Scientist: The target is a DUF2442 domain-containing protein from Gammaproteobacteria: MIKIIRIEPLEGKLLRLYFSDASHGDYDLQPLIARHTELVQPLTDDNYFKRCYLELGALCWPNGLELSPANIHRKLAERQLLRYEEKVA

The starting nanobody, numbered sequentially rather than by an antibody scheme, is: QVQLVESGGGLVQPGGSLRLSCAASGFTLRSSNMTWVRQAPGKGPEWIAVIHRSGSTERTDSTKGRFTISRDNAKNTLYLQMTSLKPEDTALYYCAKADGATGRYSYRGPGTQVTVSS

Co-folded model of the target and the binder:
């Protein structure tokens, strides 16, 4: 079961997400924000956007928005945006 | 069928306290992130507090820690304990179930009116 284990905010609406399978990728939240729905509208404010956190390995914001770690991981993989930790020989 | 019904609102003097309730049916509250939201006349909705499936909570800074969300899983009921109420807290308060796939509240109740006035 894929979980997010660490969040690192980058510039704009980009979050670097580290996953339980030792991969990471930079997830751009702007497409979700552009949907202009009730739960994503507050994310237009950078200060609120950075208040994200993890609950049971899922990406969350204080207004109740929760994004599936498996869904994010799949989207990053489909776009070839996942990087895996280098194995030391 | 999912249903959320709020109660406990009313007219209260500044400095007073109220406890709002949100009775849920058709789903188990513990299985969802649940949120209290308020909407004052002429303003957009403002989230107040969330309780996660884990039981952990977050609350908005604007209420300065005066409001506390909780739930009773046996009664399938969500609560908002409000203290030190101020006229600016006057609003319609409703509970809502968030849906991350749509980015919308998938269900919300009709709300309960809180009016803080002398």
């Amino acid at each position: 079961m894929i979980k997010i284990i660490r969040i690192e905010p980058l510039e704009g609406k980009l979050l670097r997400l580290y996953f339980s399978d030792a991969s990471h990728g930079d997830y751009d939240l702007q497409p979700l924000i552009a949907r202009h729905t009730e739960l994503v509208q507050p994310l237009t404010d950078d200060n609120y956007f950075k208040r994200c956190y993890l609950e049971l390995g899922a990406l969350c914001w204080p207004n109740g928005l929760e994004l599936s770690p498996a869904n994010i991981h799949r989207k990053l993989a489909e776009r070839q945006l996942l990087r895996y930790e280098e194995k030391v020989a | 069928q999912v249903q959320l019904v709020e109660s406990g609102g009313g007219l209260v003097q500044p400095g007073g306290s109220l406890r709002l309730s949100c009775a849920a049916s058709g789903f188990t509250l513990r299985s969802s992130n649940m949120t209290w939201v308020r909407q004052a006349p002429g303003k957009g909705p403002e989230w107040i507090a969330v309780i996660h499936r884990s039981g952990s909570t977050e609350r908005t800074d604007s209420t300065k820690g005066r409001f506390t969300i909780s739930r009773d899983n046996a009664k399938n009921t969500l609560y908002l304990q409000m203290t030190s109420l101020k006229p600016e807290d006057t609003a319609l308060y409703y509970c809502a179930k968030a849906d991350g796939a749509t980015g919308r509240y998938s269900y919300r109740g009709p709300g309960t009116q809180v009016t803080v006035s002398s």

Colleague: All structures here are modeled, so every effect on binding is a prediction, not a measurement.

Scientist: What do the binder replacements V50Q in CDR2 and G103E in CDR3 do?

Colleague: Predicted affinity falls sharply. In the starting design, our reference, V50 rests against target P62, and the G103 backbone hydrogen-bonds to target T37 and L39. The variant cannot be placed reliably on the target, so its contacts are unknown and neither replacement can be singled out.

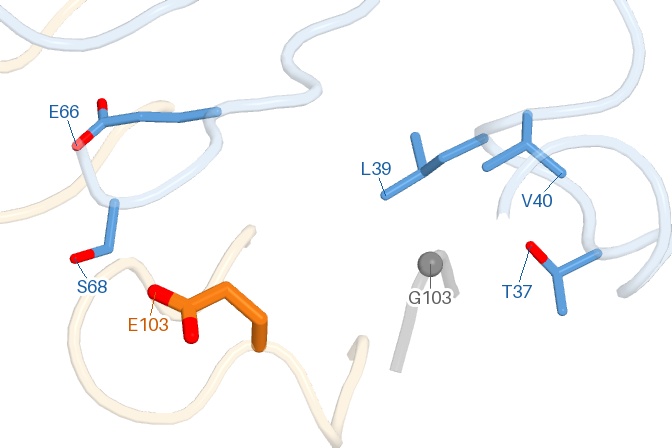
G103E laid onto the reference pose near target T37, L39 and V40, with the old side chain gray, the new one orange and target residues blue. In every panel, a dashed line is a polar contact in that particular model; only those that persist from model to model count as bonds in the text.

Scientist: How about V50M with H52N, both in CDR2?

Colleague: This variant comes out ahead in the prediction and becomes the reference. M50 reaches beyond target P62 to N63 and G64, while N52 gives up histidine's hydrogen bond to target Y53 and most of its packing. Among other shifts, binder N33 gains a hydrogen bond to the target G64 backbone. Methionine's longer reach may outweigh the losses, though the pair doesn't isolate it.

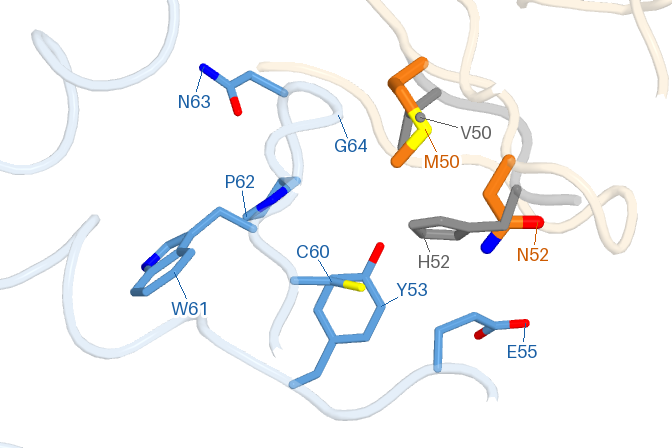
V50M and H52N with target Y53, E55, P62, N63 and G64.

Scientist: And N33V in CDR1 with E58V in CDR2?

Colleague: That gives a predicted loss. V33 touches target G64 but cannot make asparagine's hydrogen bonds to G64 and E66. V58 stays against target P62 without glutamate's salt bridge to R51. Losing the polar contacts at either site could explain it.

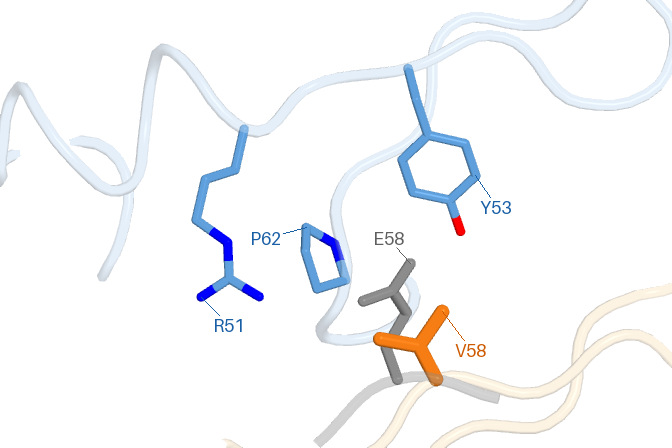
E58V beside target R51, Y53 and P62.

Scientist: What happens with D99L and T102N in CDR3?

Colleague: The predicted loss is large, with no dependable binding pose. D99 and T102 only graze target L39 and T37, respectively, so direct contacts don't explain it.

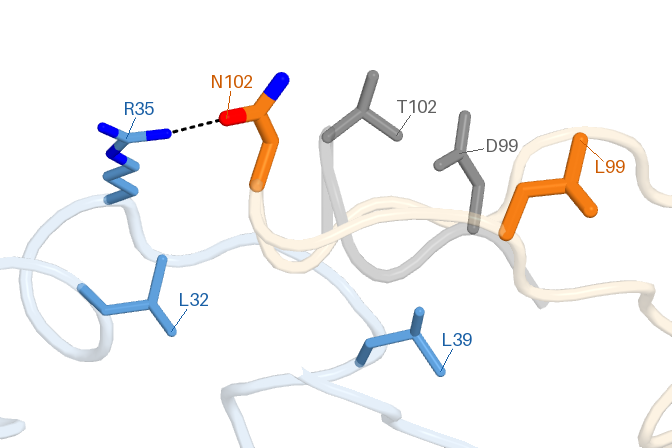
D99L and T102N near target L32, R35 and L39.

Scientist: What does E58Y do alone?

Colleague: Predicted affinity rises, and Y58 joins the reference. Tyrosine gives up the salt bridge to target R51 but lies against target Y53 as well as P62. A broad aromatic face apparently suits these two rings better than a carboxylate does.

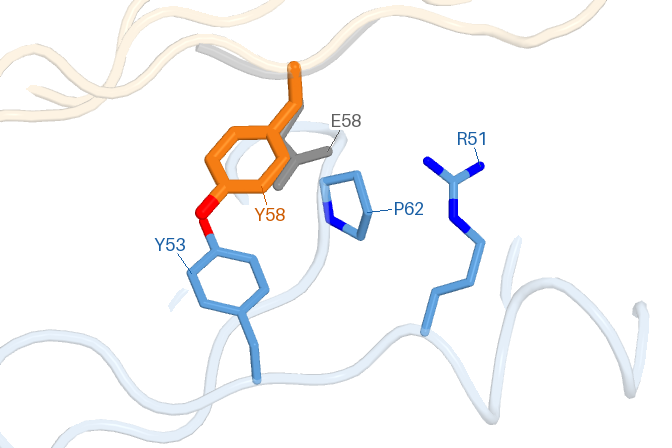
E58Y with target R51, Y53 and P62.

Scientist: Suppose N52S is paired with G100H in CDR3.

Colleague: The variant comes out behind in the prediction. Both positions previously made little contact; now S52 hydrogen-bonds to target E55 and H100 leans on target E66, while binder A98 leaves target G64. The new contacts don't account for a loss, though replacing glycine might strain the loop.

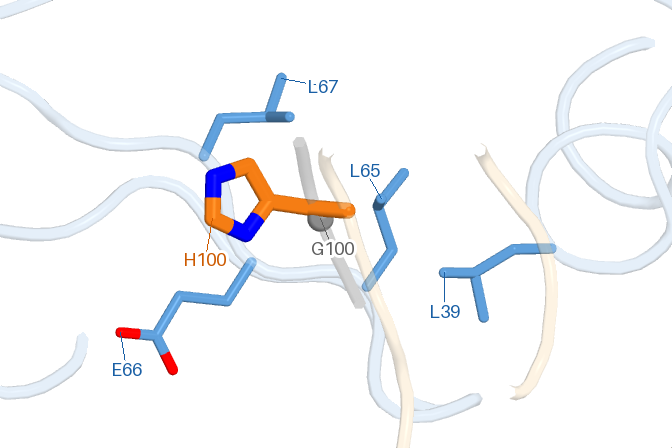
G100H near target L39, L65, E66 and L67.

Scientist: What about D99G?

Colleague: Predicted affinity is essentially unchanged, and the reference stays. Glycine, like aspartate, only brushes target L39, and contacts elsewhere are both gained and lost. The aspartate side chain appears dispensable.

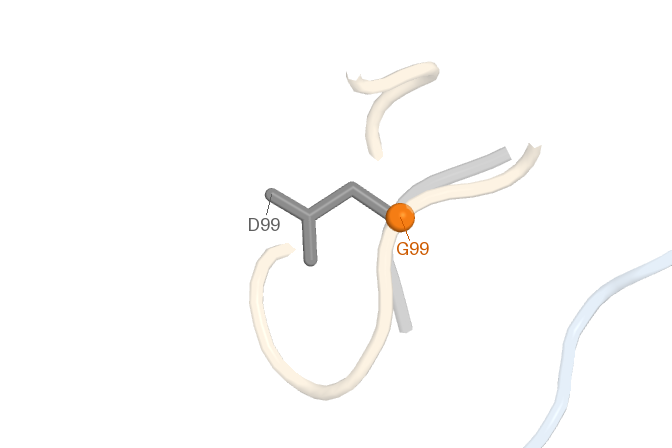
D99G, with no target residue close enough to be drawn.

Scientist: How do S54N and Y58L in CDR2 fare?

Colleague: They come out far behind in the prediction, without a trustworthy pose. In the reference, S54 hydrogen-bonds to target E55, and Y58 covers target Y53 and P62. Disturbing either the small hydroxyl group or the flat ring could be responsible.

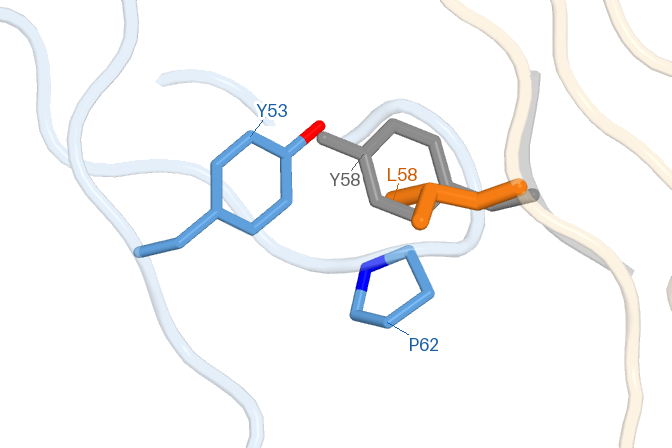
Y58L beside target Y53 and P62.

Scientist: And M50V with Y58F?

Colleague: Predicted affinity falls steeply. F58 keeps tyrosine's partners, target Y53 and P62, whereas V50 retains target N63 and G64 but loses P62. Binder D61 also loses its salt bridge to target R51. The shorter side chain at 50 is the likelier cause, but that is an inference.

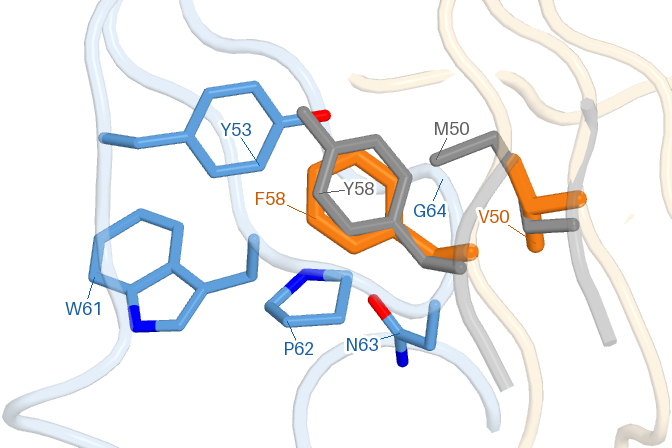
M50V and Y58F with target Y53, P62, N63 and G64.

Scientist: What comes of N33E with S54A?

Colleague: A large predicted loss, and no reliable placement on the target. Alanine cannot make serine's hydrogen bond to target E55. Glutamate would put a negative charge where N33 bonds to target G64 and the acidic E66. Either could be costly.

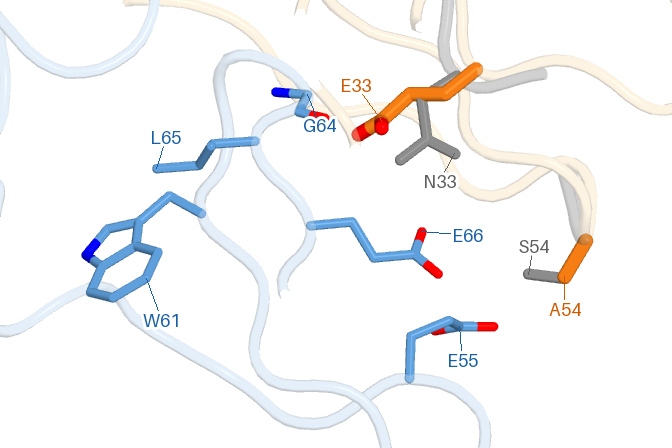
N33E and S54A laid onto the reference pose near target E55, G64 and E66.

Scientist: What is the effect of R104T in CDR3?

Colleague: The prediction stays about level, so R104 remains. Threonine sits against target T37 as arginine does, suggesting that this contact needs neither length nor positive charge.

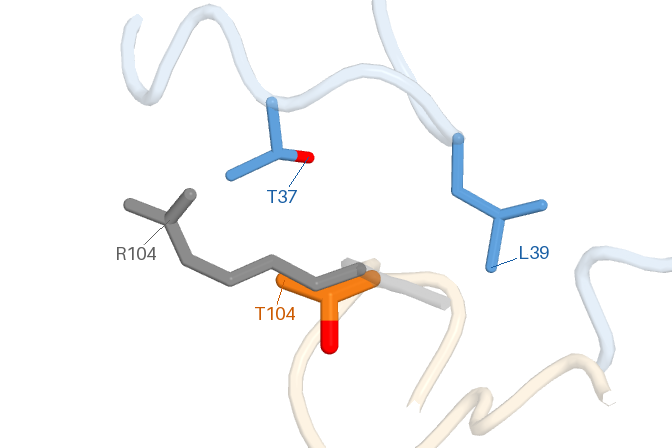
R104T beside target T37 and L39.

Scientist: How about T35V in CDR1 together with N52H?

Colleague: That is a predicted gain, and both enter the reference. V35 loses threonine's hydrogen bond to the target N63 backbone. Where asparagine hardly reached the target, the restored H52 presses against E55 and hydrogen-bonds to E66. Binder S54 now fits against target E55 and L56, and binder S56 bonds to E55. A closer CDR2 fit plausibly drives the gain, although valine's share is unresolved.

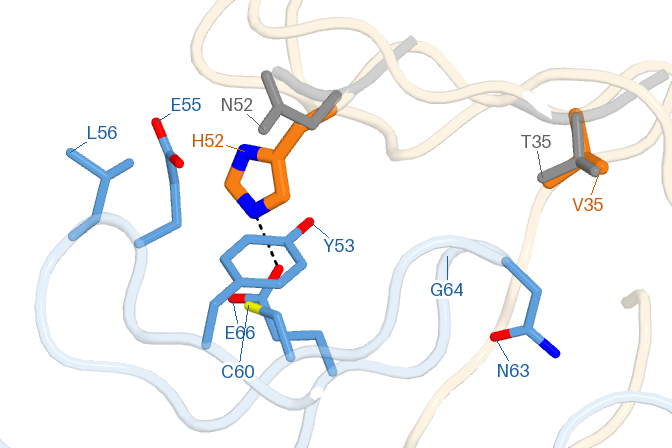
T35V and N52H with target E55, L56, N63 and E66.

Scientist: What do N33H and S54Y do?

Colleague: Predicted affinity falls a long way. H33 keeps a hydrogen bond to target E66 but loses the one to the G64 backbone. Y54 touches target L56 but gives up serine's bond and packing with E55. Both rings may be too bulky for sites that small polar residues fit.

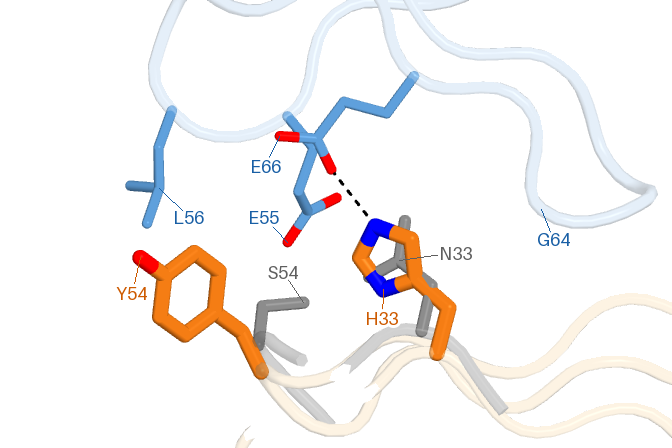
N33H and S54Y with target E55, L56, G64 and E66.

Scientist: And Y58F with Y105F in CDR3?

Colleague: There is no appreciable predicted change, and the reference keeps both tyrosines. F58 still contacts target Y53 and P62, and F105 still contacts target E38 and L39. The rings seem to matter more than the hydroxyls, which also points toward M50V in the earlier pairing with Y58F.

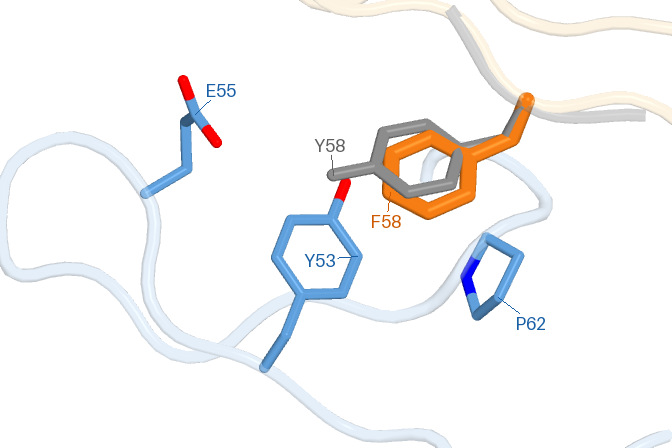
Y58F near target Y53, E55 and P62.

Scientist: What if N33H comes with T102L?

Colleague: The variant lands far behind in the prediction. L102, like threonine, only skims target T37. H33 again bonds to target E66 but not to the G64 backbone, and several contacts shift elsewhere. Two large losses sharing N33H implicate it, though neither isolates it.

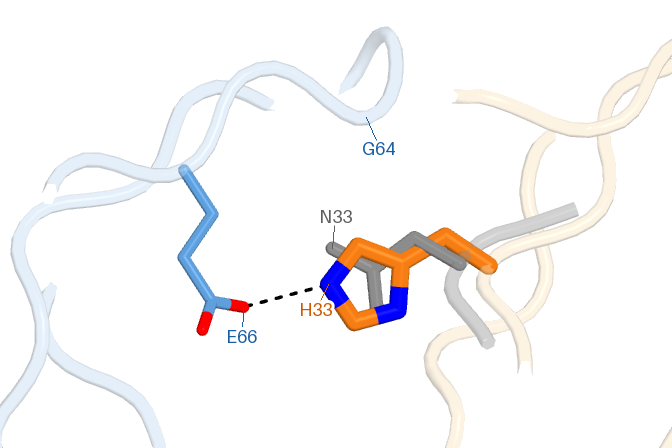
N33H beside target G64 and E66.

Scientist: How does H52R fare?

Colleague: It brings a large predicted loss. Arginine turns histidine's contacts with target E55 and E66 into salt bridges and adds a hydrogen bond to target Y53. However, binder N33 loses its bond to target G64, and binder S54 its packing against target E55 and L56. The long side chain probably unsettles its neighbors, costing more than the matching charge returns.

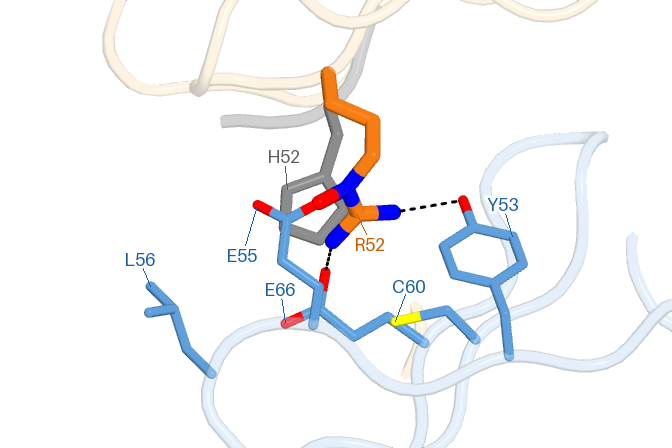
H52R among target Y53, E55, L56 and E66.

Scientist: What about G103A with Y105F?

Colleague: Predicted affinity holds roughly steady, leaving the reference as it is. A103 keeps glycine's backbone hydrogen bonds to target T37 and L39, though not to E38, and F105 preserves the packing against target E38 and L39. There seems to be room for a methyl group at 103.

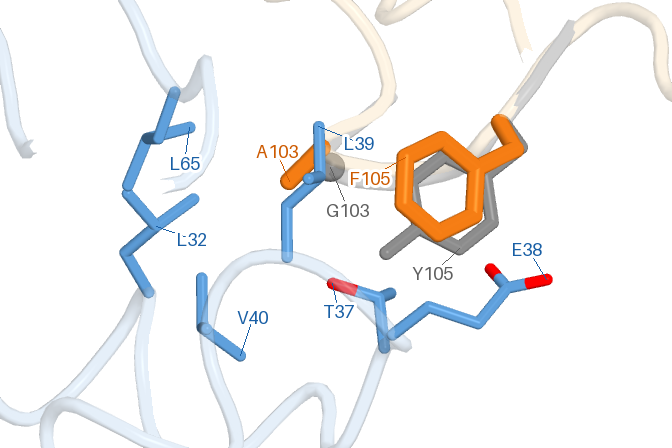
G103A and Y105F with target T37, E38 and L39.

Scientist: What happens with S56W in CDR2?

Colleague: Predicted affinity falls. Serine's hydrogen bond to target E55 disappears, and tryptophan finds no stable contact in exchange. In the binder framework, W47 loses target Y48 and D61 loses target R51, so the bulk may also shift how the nanobody sits.

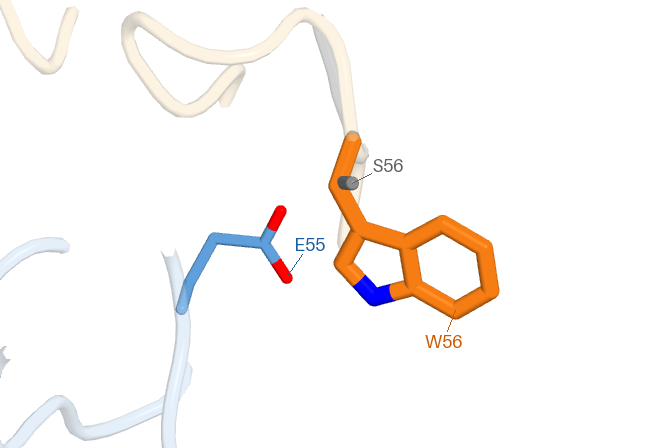
S56W near target E55.

Scientist: And H52W?

Colleague: It comes out far behind in the prediction, with no convincing pose. Histidine fits against target E55 while bonding to E66, and the larger double ring probably cannot fit the same space.

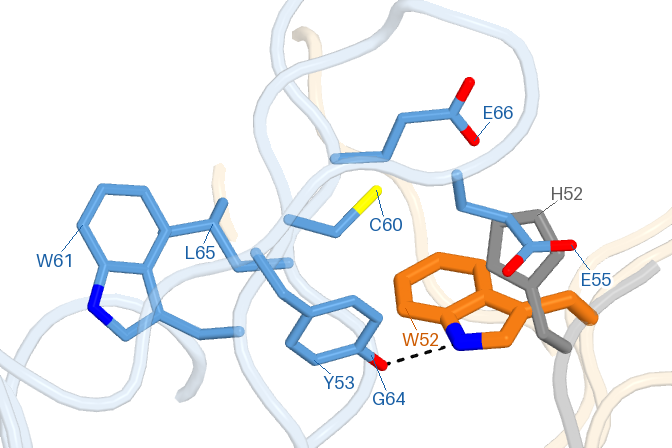
H52W with target Y53, E55, C60 and E66.

Scientist: Which design is best overall?

Colleague: The reference carrying T35V, V50M and E58Y, with position 52 back to its original histidine. It comes out far ahead of the start in the prediction, and its modeled interface is confident.

Its sequence is: QVQLVESGGGLVQPGGSLRLSCAASGFTLRSSNMVWVRQAPGKGPEWIAMIHRSGSTYRTDSTKGRFTISRDNAKNTLYLQMTSLKPEDTALYYCAKADGATGRYSYRGPGTQVTVSS

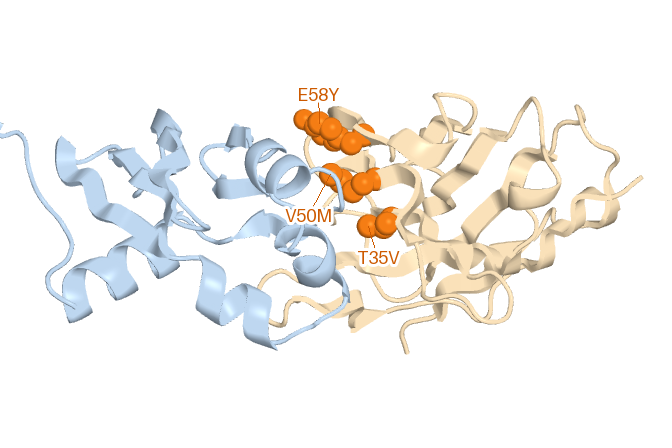
The final complex, with the target pale blue, the binder pale orange and the side chains changed by T35V, V50M and E58Y as orange spheres.

Scientist: So what does this target want from a binder?

Colleague: The predictions favor nonpolar packing around target P62. Binder M50 supplies a long, flexible side chain across target P62 to G64, and an aromatic ring at 58 covers target Y53 and P62. Framework W47 adds packing and D61 a salt bridge to target R51, though neither is varied.

Around the acidic target E55 and E66, they favor compact hydrogen-bonding residues: binder N33, which also reaches the target G64 backbone, along with H52, S54 and S56. Binder R53, also untested, pairs with E66.

Along target T37 to L39, they favor a small binder residue at 103 making backbone hydrogen bonds, with tyrosine or phenylalanine at 105. Binder position 104 tolerates threonine, and 99 tolerates glycine.

The predictions argue against arginine or tryptophan at 52 and tryptophan at 56. From paired replacements, and so less firmly, they also argue against changing N33 or S54, shortening M50, or putting glutamate at 103. At the acidic patch, a side chain that preserves its neighbors' fit is expected to bind better than a longer one that adds salt bridges.